A nanobody against a lipid kinase family protein from Weissella confusa

A surface that mixes hydrocarbon with amides and charges poses a double problem: a binder must cover the oily groups while supplying partners for the polar groups it takes out of water. The target here, a diacylglycerol/lipid kinase family protein from Weissella confusa (possibly a single domain of it), presented such a surface across helices, loops and a strand. All structures and outcomes described here came from computation, and none from experiment.

Target sequence: MAKKMHYTFFVNPAARSGKSMVVWGEVEQFLKSTGVAFDSRLSTAPGELRKWAYQYAKYEDSADRQLVVVGGDGSLNEVINGLLLIQKEVSHWLIFQRDQETILHVLTVSQGRL

Starting nanobody: QVQLQESGGGLVQAGGSLRLSCAASGTTFNIFYKGWYRQAPGKERELVASILSSGTTDYADSVKGRFTISRDNAKNTVYLQMNSLKPEDTAVYYCAVLRISFSGGIPAKSYWGQGTQVTVSS

Modelled complex:
Amino acid sequence: MAKKMHYTFFVNPAARSGKSMVVWGEVEQFLKSTGVAFDSRLSTAPGELRKWAYQYAKYEDSADRQLVVVGGDGSLNEVINGLLLIQKEVSHWLIFQRDQETILHVLTVSQGRL
Amino acid sequence: QVQLQESGGGLVQAGGSLRLSCAASGTTFNIFYKGWYRQAPGKERELVASILSSGTTDYADSVKGRFTISRDNAKNTVYLQMNSLKPEDTAVYYCAVLRISFSGGIPAKSYWGQGTQVTVSS
């Protein structure tokens, strides 16, 4: 069953020695060609991904949204740190990670109990 | 399912040290992320430190240089070494883990411990 999804991309363009920006360019081009609903934010400083993830988990997340991280392990770590400040259960997500080669991470967070 | 048990908290004088432990049991395969968070009365919960399965770490600015996160994968345990403790470090400290399926299609699940109190007297 296909869901109507909106994808929010958090991109660290400097990650993976610049490979993240190349991958992002290819993904963005594909998304625009298909009409998939998306938005993106490209980080420029350490800590931005963590702050955006916190705001996303607190104010933006919904059943119709998917969070995608384009970056390396450090980028993913920042995003998880931000998401977990809201103490949410992660309800829907898909991550492709292969050693240090993983560039796309799909995370969905829903409100959980403490 | 993953059960987390924190230990090592307590009362300590400013300038002292404590080592927190968090032992994971149950279905512990595919634990990707381990972290320490803290919450003081009347304040929002905040990140202290985190470590990925790869060894990549992150720290809150307020603890850099004083706290060290580490892990023992054979024991499914994560540690927080807290040095040069300050009264501002007084809080309940929580361990969190994220279990991830890298095959896709399976939801990730976060797990939290019950918390351990750390009190730093001046």

Residues are numbered sequentially along each chain, without an antibody numbering scheme. At the start, the nanobody's Tyr33, Ser50 and Asp58 hydrogen-bonded to target Asn81, while Tyr33, framework Tyr37 and Leu98 covered a nonpolar patch of target Ile80, Leu84 and Leu85. CDR2 lay against target Asp73 and Asn77, and CDR3 reached target Trp93 and Ile95. Each step altered several nanobody residues in the working design, the best found up to that point.

The first step put tyrosine in place of Asp58, valine in place of Arg99, phenylalanine in place of Ala108 and arginine in place of Ser110. The variant ranked far lower, with no reliable model of the complex. Asp58 had hydrogen-bonded to target Asn81 and Ala108 had rested on target Trp93, so larger rings may have crowded either spot.

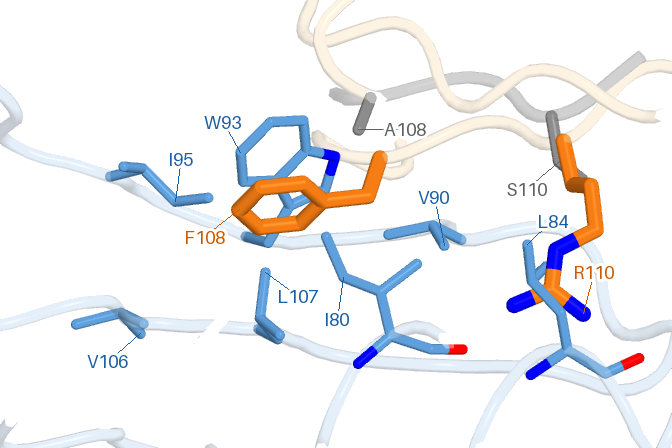
Phe108 and Arg110 overlaid on the earlier pose near target Leu84, Val90 and Trp93, with old side chains gray, new ones orange and target residues blue. In every panel, a dashed line is a polar contact in that particular model; a bond that most other predictions lack is treated as absent in the text.

Phenylalanine in place of Tyr33, threonine in place of Ser101 and lysine in place of Ile106 were together predicted to be strongly deleterious. No dependable pose emerged. Of the three original residues, only Tyr33 in CDR1 had been firmly engaged, and phenylalanine lacks its hydroxyl for bonding to target Asn81.

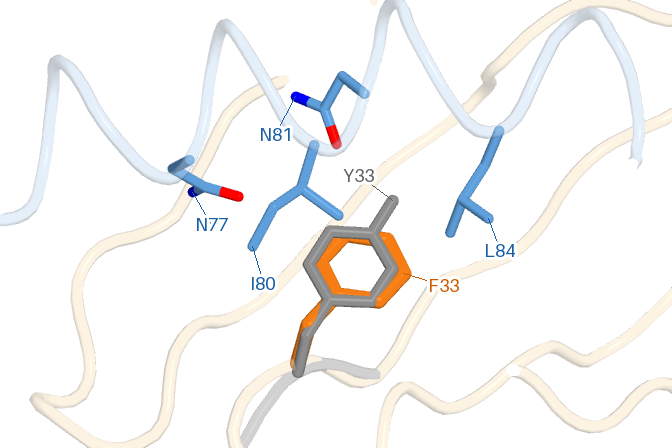
Phenylalanine in place of Tyr33, overlaid on the earlier pose beside target Ile80, Asn81 and Leu84.

With arginine in place of Ser54, threonine in place of Ser103 and alanine in place of Ser110, the nanobody was predicted to bind better, and this became the working design. In CDR2, a hydrogen bond to target Asp73 became a salt bridge. Pairing opposite charges was the likeliest source of the gain, since the two CDR3 positions made little contact before or after. Framework Arg45 meanwhile left target Gln87 and approached the like-charged target Lys88.

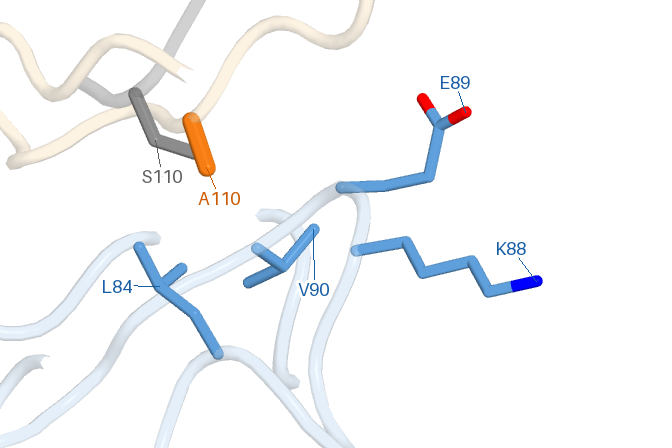
Alanine in place of Ser110, near target Leu84, Lys88 and Glu89.

Next came isoleucine in place of both Thr28 and Leu52, and serine in place of both Thr56 and Phe102. This combination ranked lower. Ile52 added packing on target Leu76, Ser56 made a backbone hydrogen bond to target Asn77, and the other two positions had no lasting contact either way, so the contacts did not explain the decline.

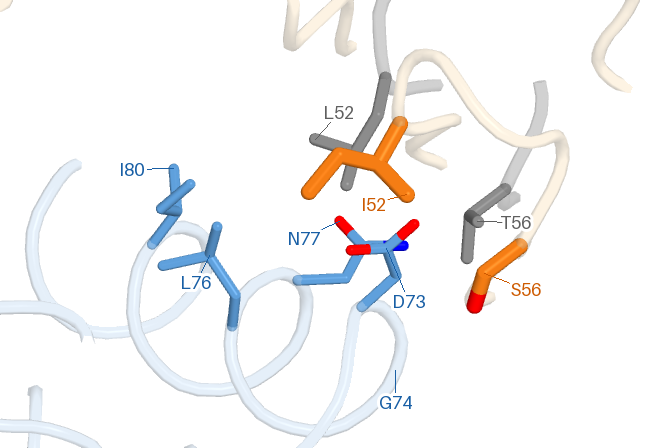
Ile52 and Ser56 in place of leucine and threonine, beside target Asp73, Leu76 and Asn77.

Isoleucine in place of Leu52, leucine in place of Pro107, and serine in place of both Arg54 and Ala110 were predicted to make binding much worse. The complex could not be modelled with confidence. Serine could not keep the salt bridge to target Asp73, although the starting design had held a pose without it, suggesting that other changes contributed.

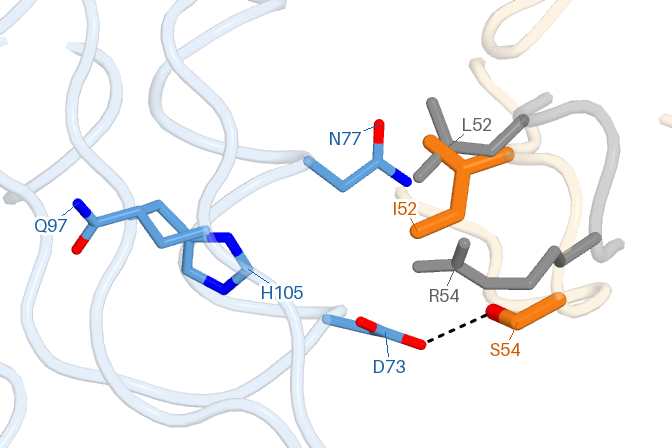
Ile52 and Ser54 in place of leucine and arginine, near target Asp73 and Asn77.

A variant with isoleucine in place of Leu52, glutamate in place of Asp58, proline in place of Phe102 and leucine in place of Pro107 ranked far lower. Asp58 in CDR2 had paired with target Arg50 while hydrogen-bonding to target Asn81. Glutamate, one carbon longer, kept the salt bridge but lost the hydrogen bond and came close to the negative charge of target Glu78. Tyr37 also lost its bond to the target backbone. These costs apparently outweighed new packing by Ile52 on target Leu76 and by Leu107 on target Trp93.

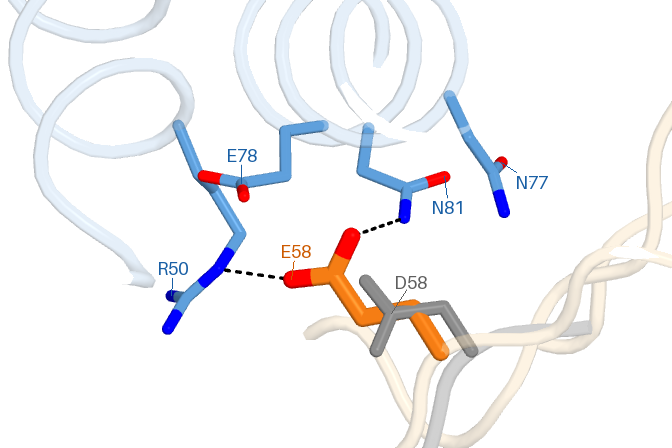
Glutamate in place of Asp58, among target Arg50, Glu78 and Asn81.

Aspartate in place of both Tyr33 and Ser50, isoleucine in place of Thr56 and asparagine in place of Thr57 were predicted to be highly deleterious, leaving no credible pose. Tyr33 had covered target Ile80 and Leu84, and Ser50 in CDR2 had bonded to target Asn77 and Asn81. Burying carboxylates against these uncharged groups would probably be costly.

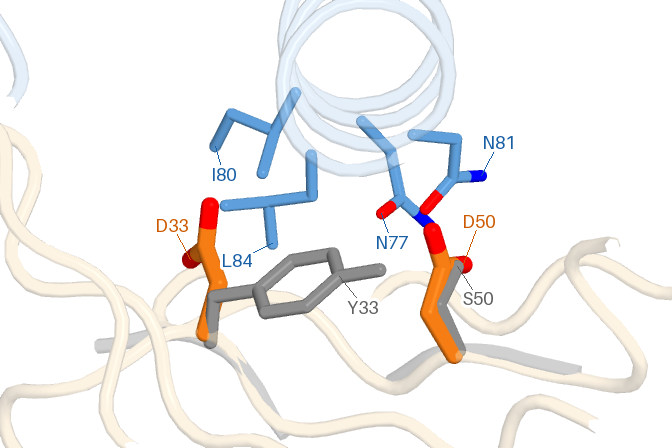
Aspartates in place of Tyr33 and Ser50, overlaid on the earlier pose near target Asn77, Ile80 and Asn81.

Threonine in place of Tyr33, glutamine in place of both Ser50 and Leu52, and serine in place of Gly104 ranked far lower. The binding mode was uncertain. Threonine offers little of a ring's surface, and the glutamines may have fitted poorly where serine and leucine had met target Asn77.

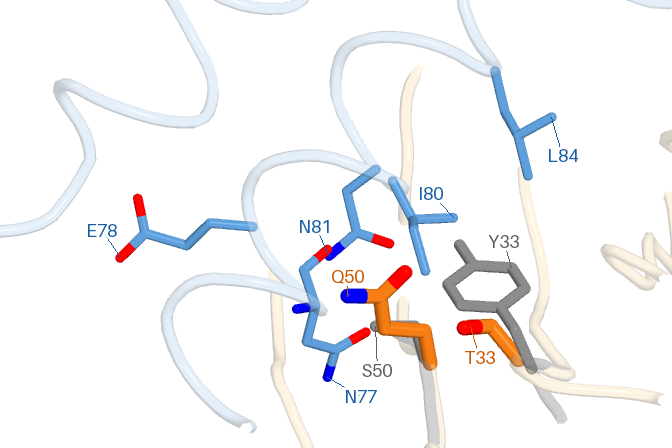
Thr33 and Gln50 in place of tyrosine and serine, overlaid on the earlier pose near target Asn77, Asn81 and Leu84.

Serine in place of Thr56, arginine in place of both Gly104 and Pro107, and glutamine in place of Ala108 were predicted to be beneficial, and all were carried into the working design. Ser56 kept the packing on target Asp73 and added a backbone hydrogen bond to target Asn77. In CDR3, Arg107 settled against target Ser91 and the unchanged Phe102 gained contact with target Ile80, while Arg104 and Gln108 only grazed the surface. Ser56 had made the same bond in a lower-ranking variant, so better seating of CDR3 may have mattered as well.

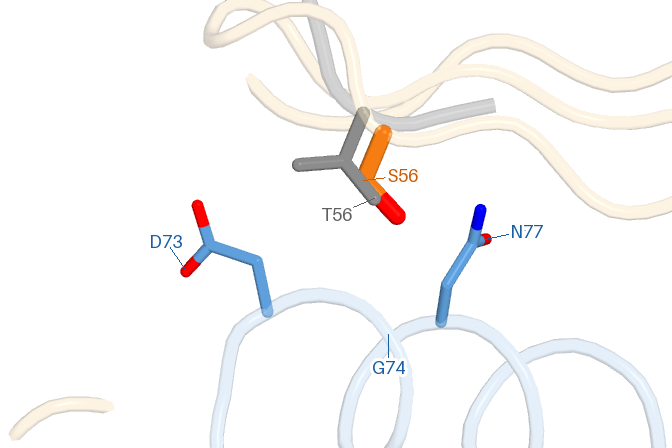
Serine in place of Thr56, beside target Asp73, Gly74 and Asn77.

With tryptophan in place of Tyr33, serine in place of Leu52 and aspartate in place of Arg54, predicted binding was much worse. Trp33 kept the bond to target Asn81 and added one to target Asn77. However, Asp54 set a negative charge against target Asp73 where a salt bridge had been, and Ser52 and Ser56 no longer packed on that residue. Repulsion plausibly loosened this end of the interface.

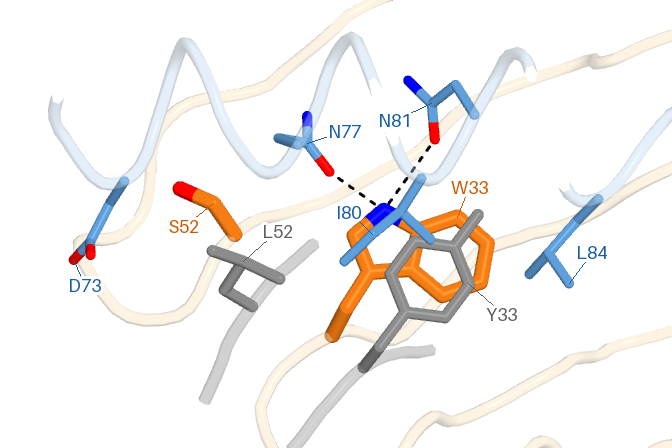
Trp33 and Ser52 in place of tyrosine and leucine, near target Asp73, Asn77 and Asn81.

Phenylalanine in place of Tyr33, isoleucine in place of Leu98 and tyrosine in place of Arg107 ranked far lower and gave no trustworthy pose. The hydroxyl serving target Asn81 was again missing, but the residues touching target Ile80 and Ser91 had changed too, so its share of the loss was unknown.

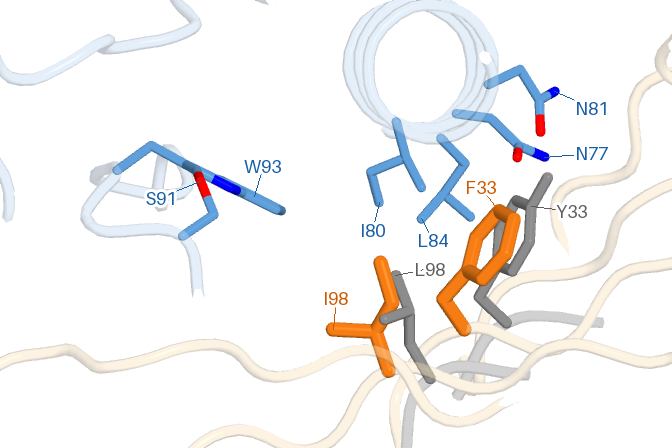
Phe33 and Ile98 in place of tyrosine and leucine, near target Ile80, Asn81 and Leu84.

Lysine in place of Tyr33, arginine in place of Ser50 and serine in place of Ala96 were predicted to be deleterious. The nanobody adopted a different pose, with both new cations paired to target Asp99 and Lys33 lying on target Phe96. These salt bridges evidently did not make up for the bonds abandoned at target Asn77 and Asn81.

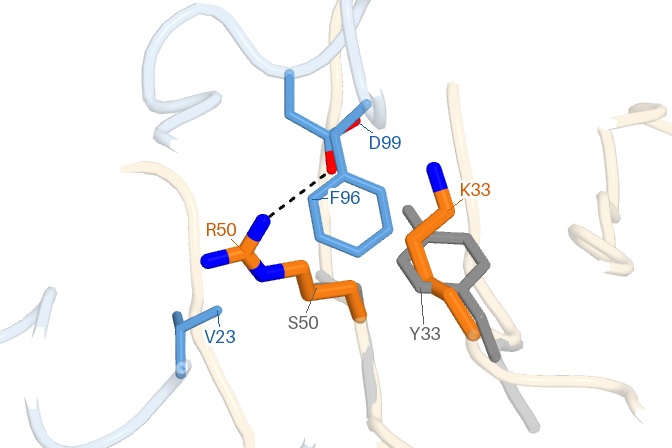
Lys33 and Arg50 in place of tyrosine and serine near target Phe96 and Asp99, with the old binder overlaid on the new pose.

The nanobody ranked lower with phenylalanine in place of Tyr59, isoleucine in place of Leu98, aspartate in place of Thr103 and lysine in place of Gly105. Ile98 packed on target Leu84 and Val90 instead of Ile80, which Phe102 also left, although Phe32 moved onto it. Asp103 lost the backbone hydrogen bond that threonine had made to target Gln97. Together these shifts suggested a less well seated CDR3.

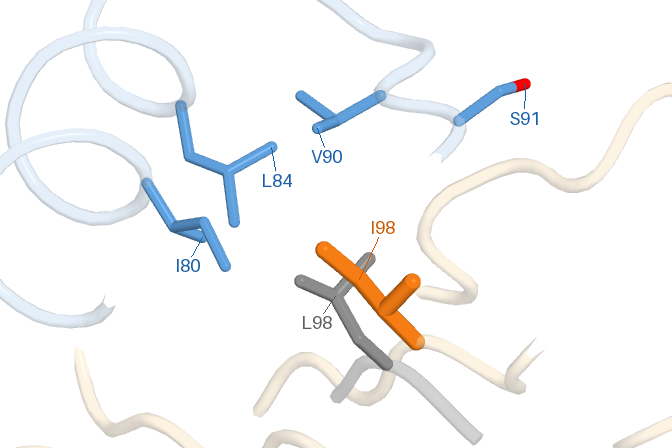
Isoleucine in place of Leu98, among target Ile80, Leu84 and Val90.

Threonine in place of Ser50, lysine in place of Arg54 and phenylalanine in place of Tyr59 were predicted to be strongly deleterious. No convincing pose was found. Threonine added bulk beside target Asn77 and Asn81, and lysine kept the charge but not the geometry with which arginine had met target Asp73. Either might have mattered.

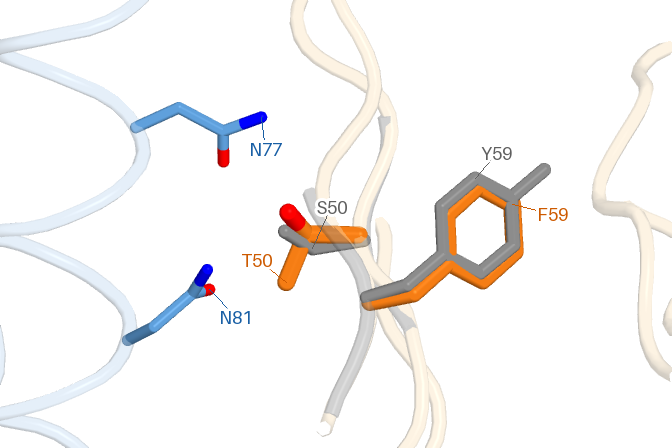
Thr50 and Phe59 in place of serine and tyrosine, overlaid on the earlier pose with target Asn77 and Asn81.

Serine in place of Phe102, glycine in place of Arg104, leucine in place of Ile106 and alanine in place of Gln108 gave a variant predicted to bind worse. In the working design, Phe102 had packed on target Ile80 and Leu94 and made a backbone-to-backbone hydrogen bond with target Phe96. Serine kept none of this, suggesting that the ring helped hold the loop against the strand. Tyr37 also lost its hydrogen bond and Asp58 its salt bridge.

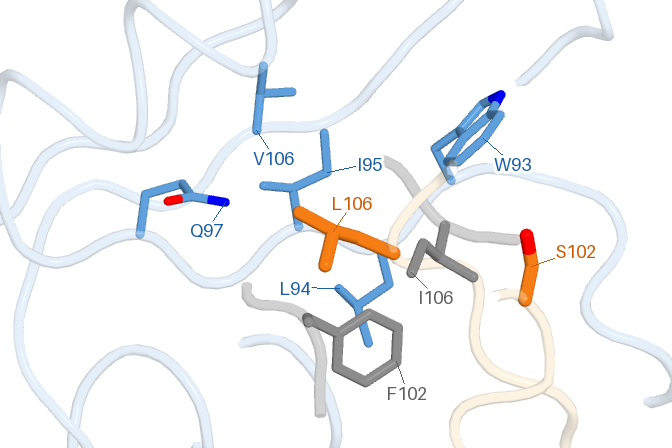
Ser102 and Leu106 in place of phenylalanine and isoleucine near target Trp93, Leu94 and Ile95, with the old binder overlaid on the new pose.

Tyrosine in place of Leu52, aspartate in place of Ser56, glutamate in place of Asp58 and serine in place of Thr103 ranked far lower, without a reliable pose. Extra bulk at position 52 and acids near target Asp73 and Glu78 could each have disturbed CDR2.

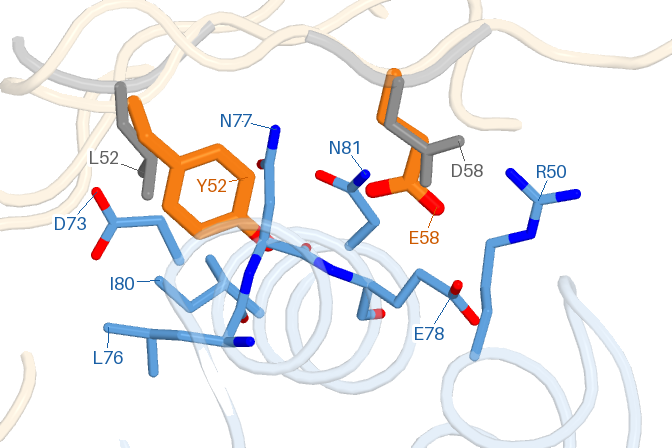
Tyr52 and Glu58 in place of leucine and aspartate, overlaid on the earlier pose near target Arg50, Asp73 and Glu78.

Threonine in place of Ser50, glutamine in place of Thr57 and tryptophan in place of Tyr59 were predicted to bind much worse. Thr50 retained the bonds to target Asn77 and Asn81, and Trp59 gained a backbone bond to target Arg50. Ser56 lost its bond to target Asn77, but that hardly explained so large a fall.

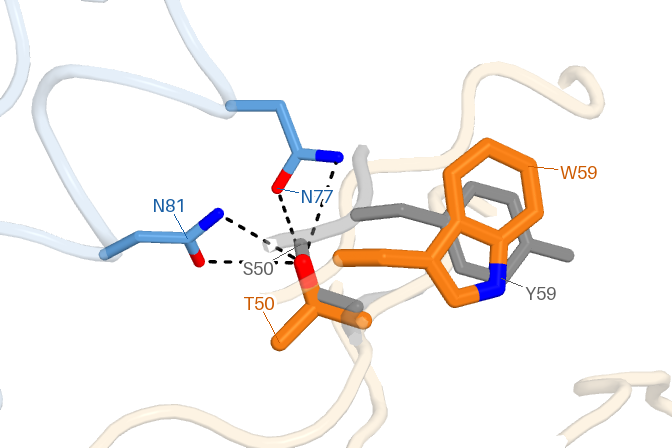
Thr50 and Trp59 in place of serine and tyrosine, with target Asn77 and Asn81.

Leucine in place of Tyr33, threonine in place of Ser56, serine in place of Phe102 and alanine in place of Gln108 ranked far lower. The pose could not be established. Both rings that had covered target Ile80 were gone, and leucine could not hydrogen-bond to target Asn81, which together offered a plausible cause.

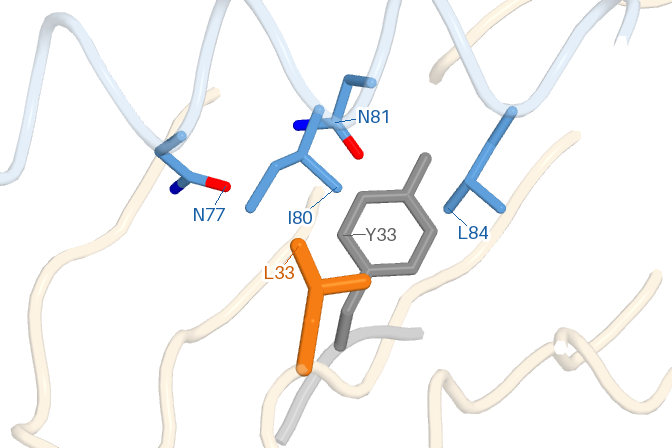
Leucine in place of Tyr33, overlaid on the earlier pose beside target Ile80, Asn81 and Leu84.

The best design overall combined Arg54, Thr103 and Ala110 from the third step with Ser56, Arg104, Arg107 and Gln108 from the ninth. It ranked far higher than the start, with moderate confidence in its predicted interface.

Final nanobody: QVQLQESGGGLVQAGGSLRLSCAASGTTFNIFYKGWYRQAPGKERELVASILSRGSTDYADSVKGRFTISRDNAKNTVYLQMNSLKPEDTAVYYCAVLRISFTRGIRQKAYWGQGTQVTVSS

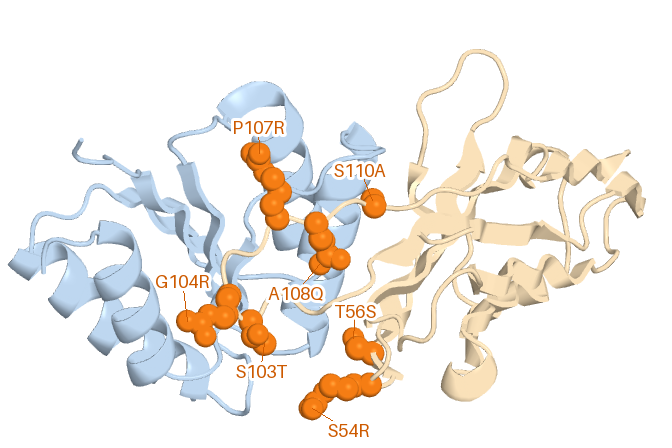
The final complex, with the target pale blue, the nanobody pale orange and side chains that differ from the start as orange spheres.

Because changes always came in groups, the preferences of single positions remained inferences. The predictions favored a compact polar network around target Asn77 and Asn81, supplied by the nanobody's Tyr33, a small Ser50 and a short Asp58 that also paired with target Arg50. At target Asp73 they favored arginine at position 54, with Leu52 and Ser56 packed alongside. The patch of target Ile80, Leu84 and Leu85 was best covered by the aromatic and aliphatic side chains of Tyr33, Tyr37, Leu98, Phe102 and Trp112, with the backbone of Phe102 and Thr103 bonded to the target strand. They disfavored acids facing target Asp73 or reaching toward Glu78, charge or added bulk at position 50, and loss of the ring at position 102. Every variant that replaced Tyr33, Ser50, Leu52 or Asp58 ranked lower, even when it gained new contacts.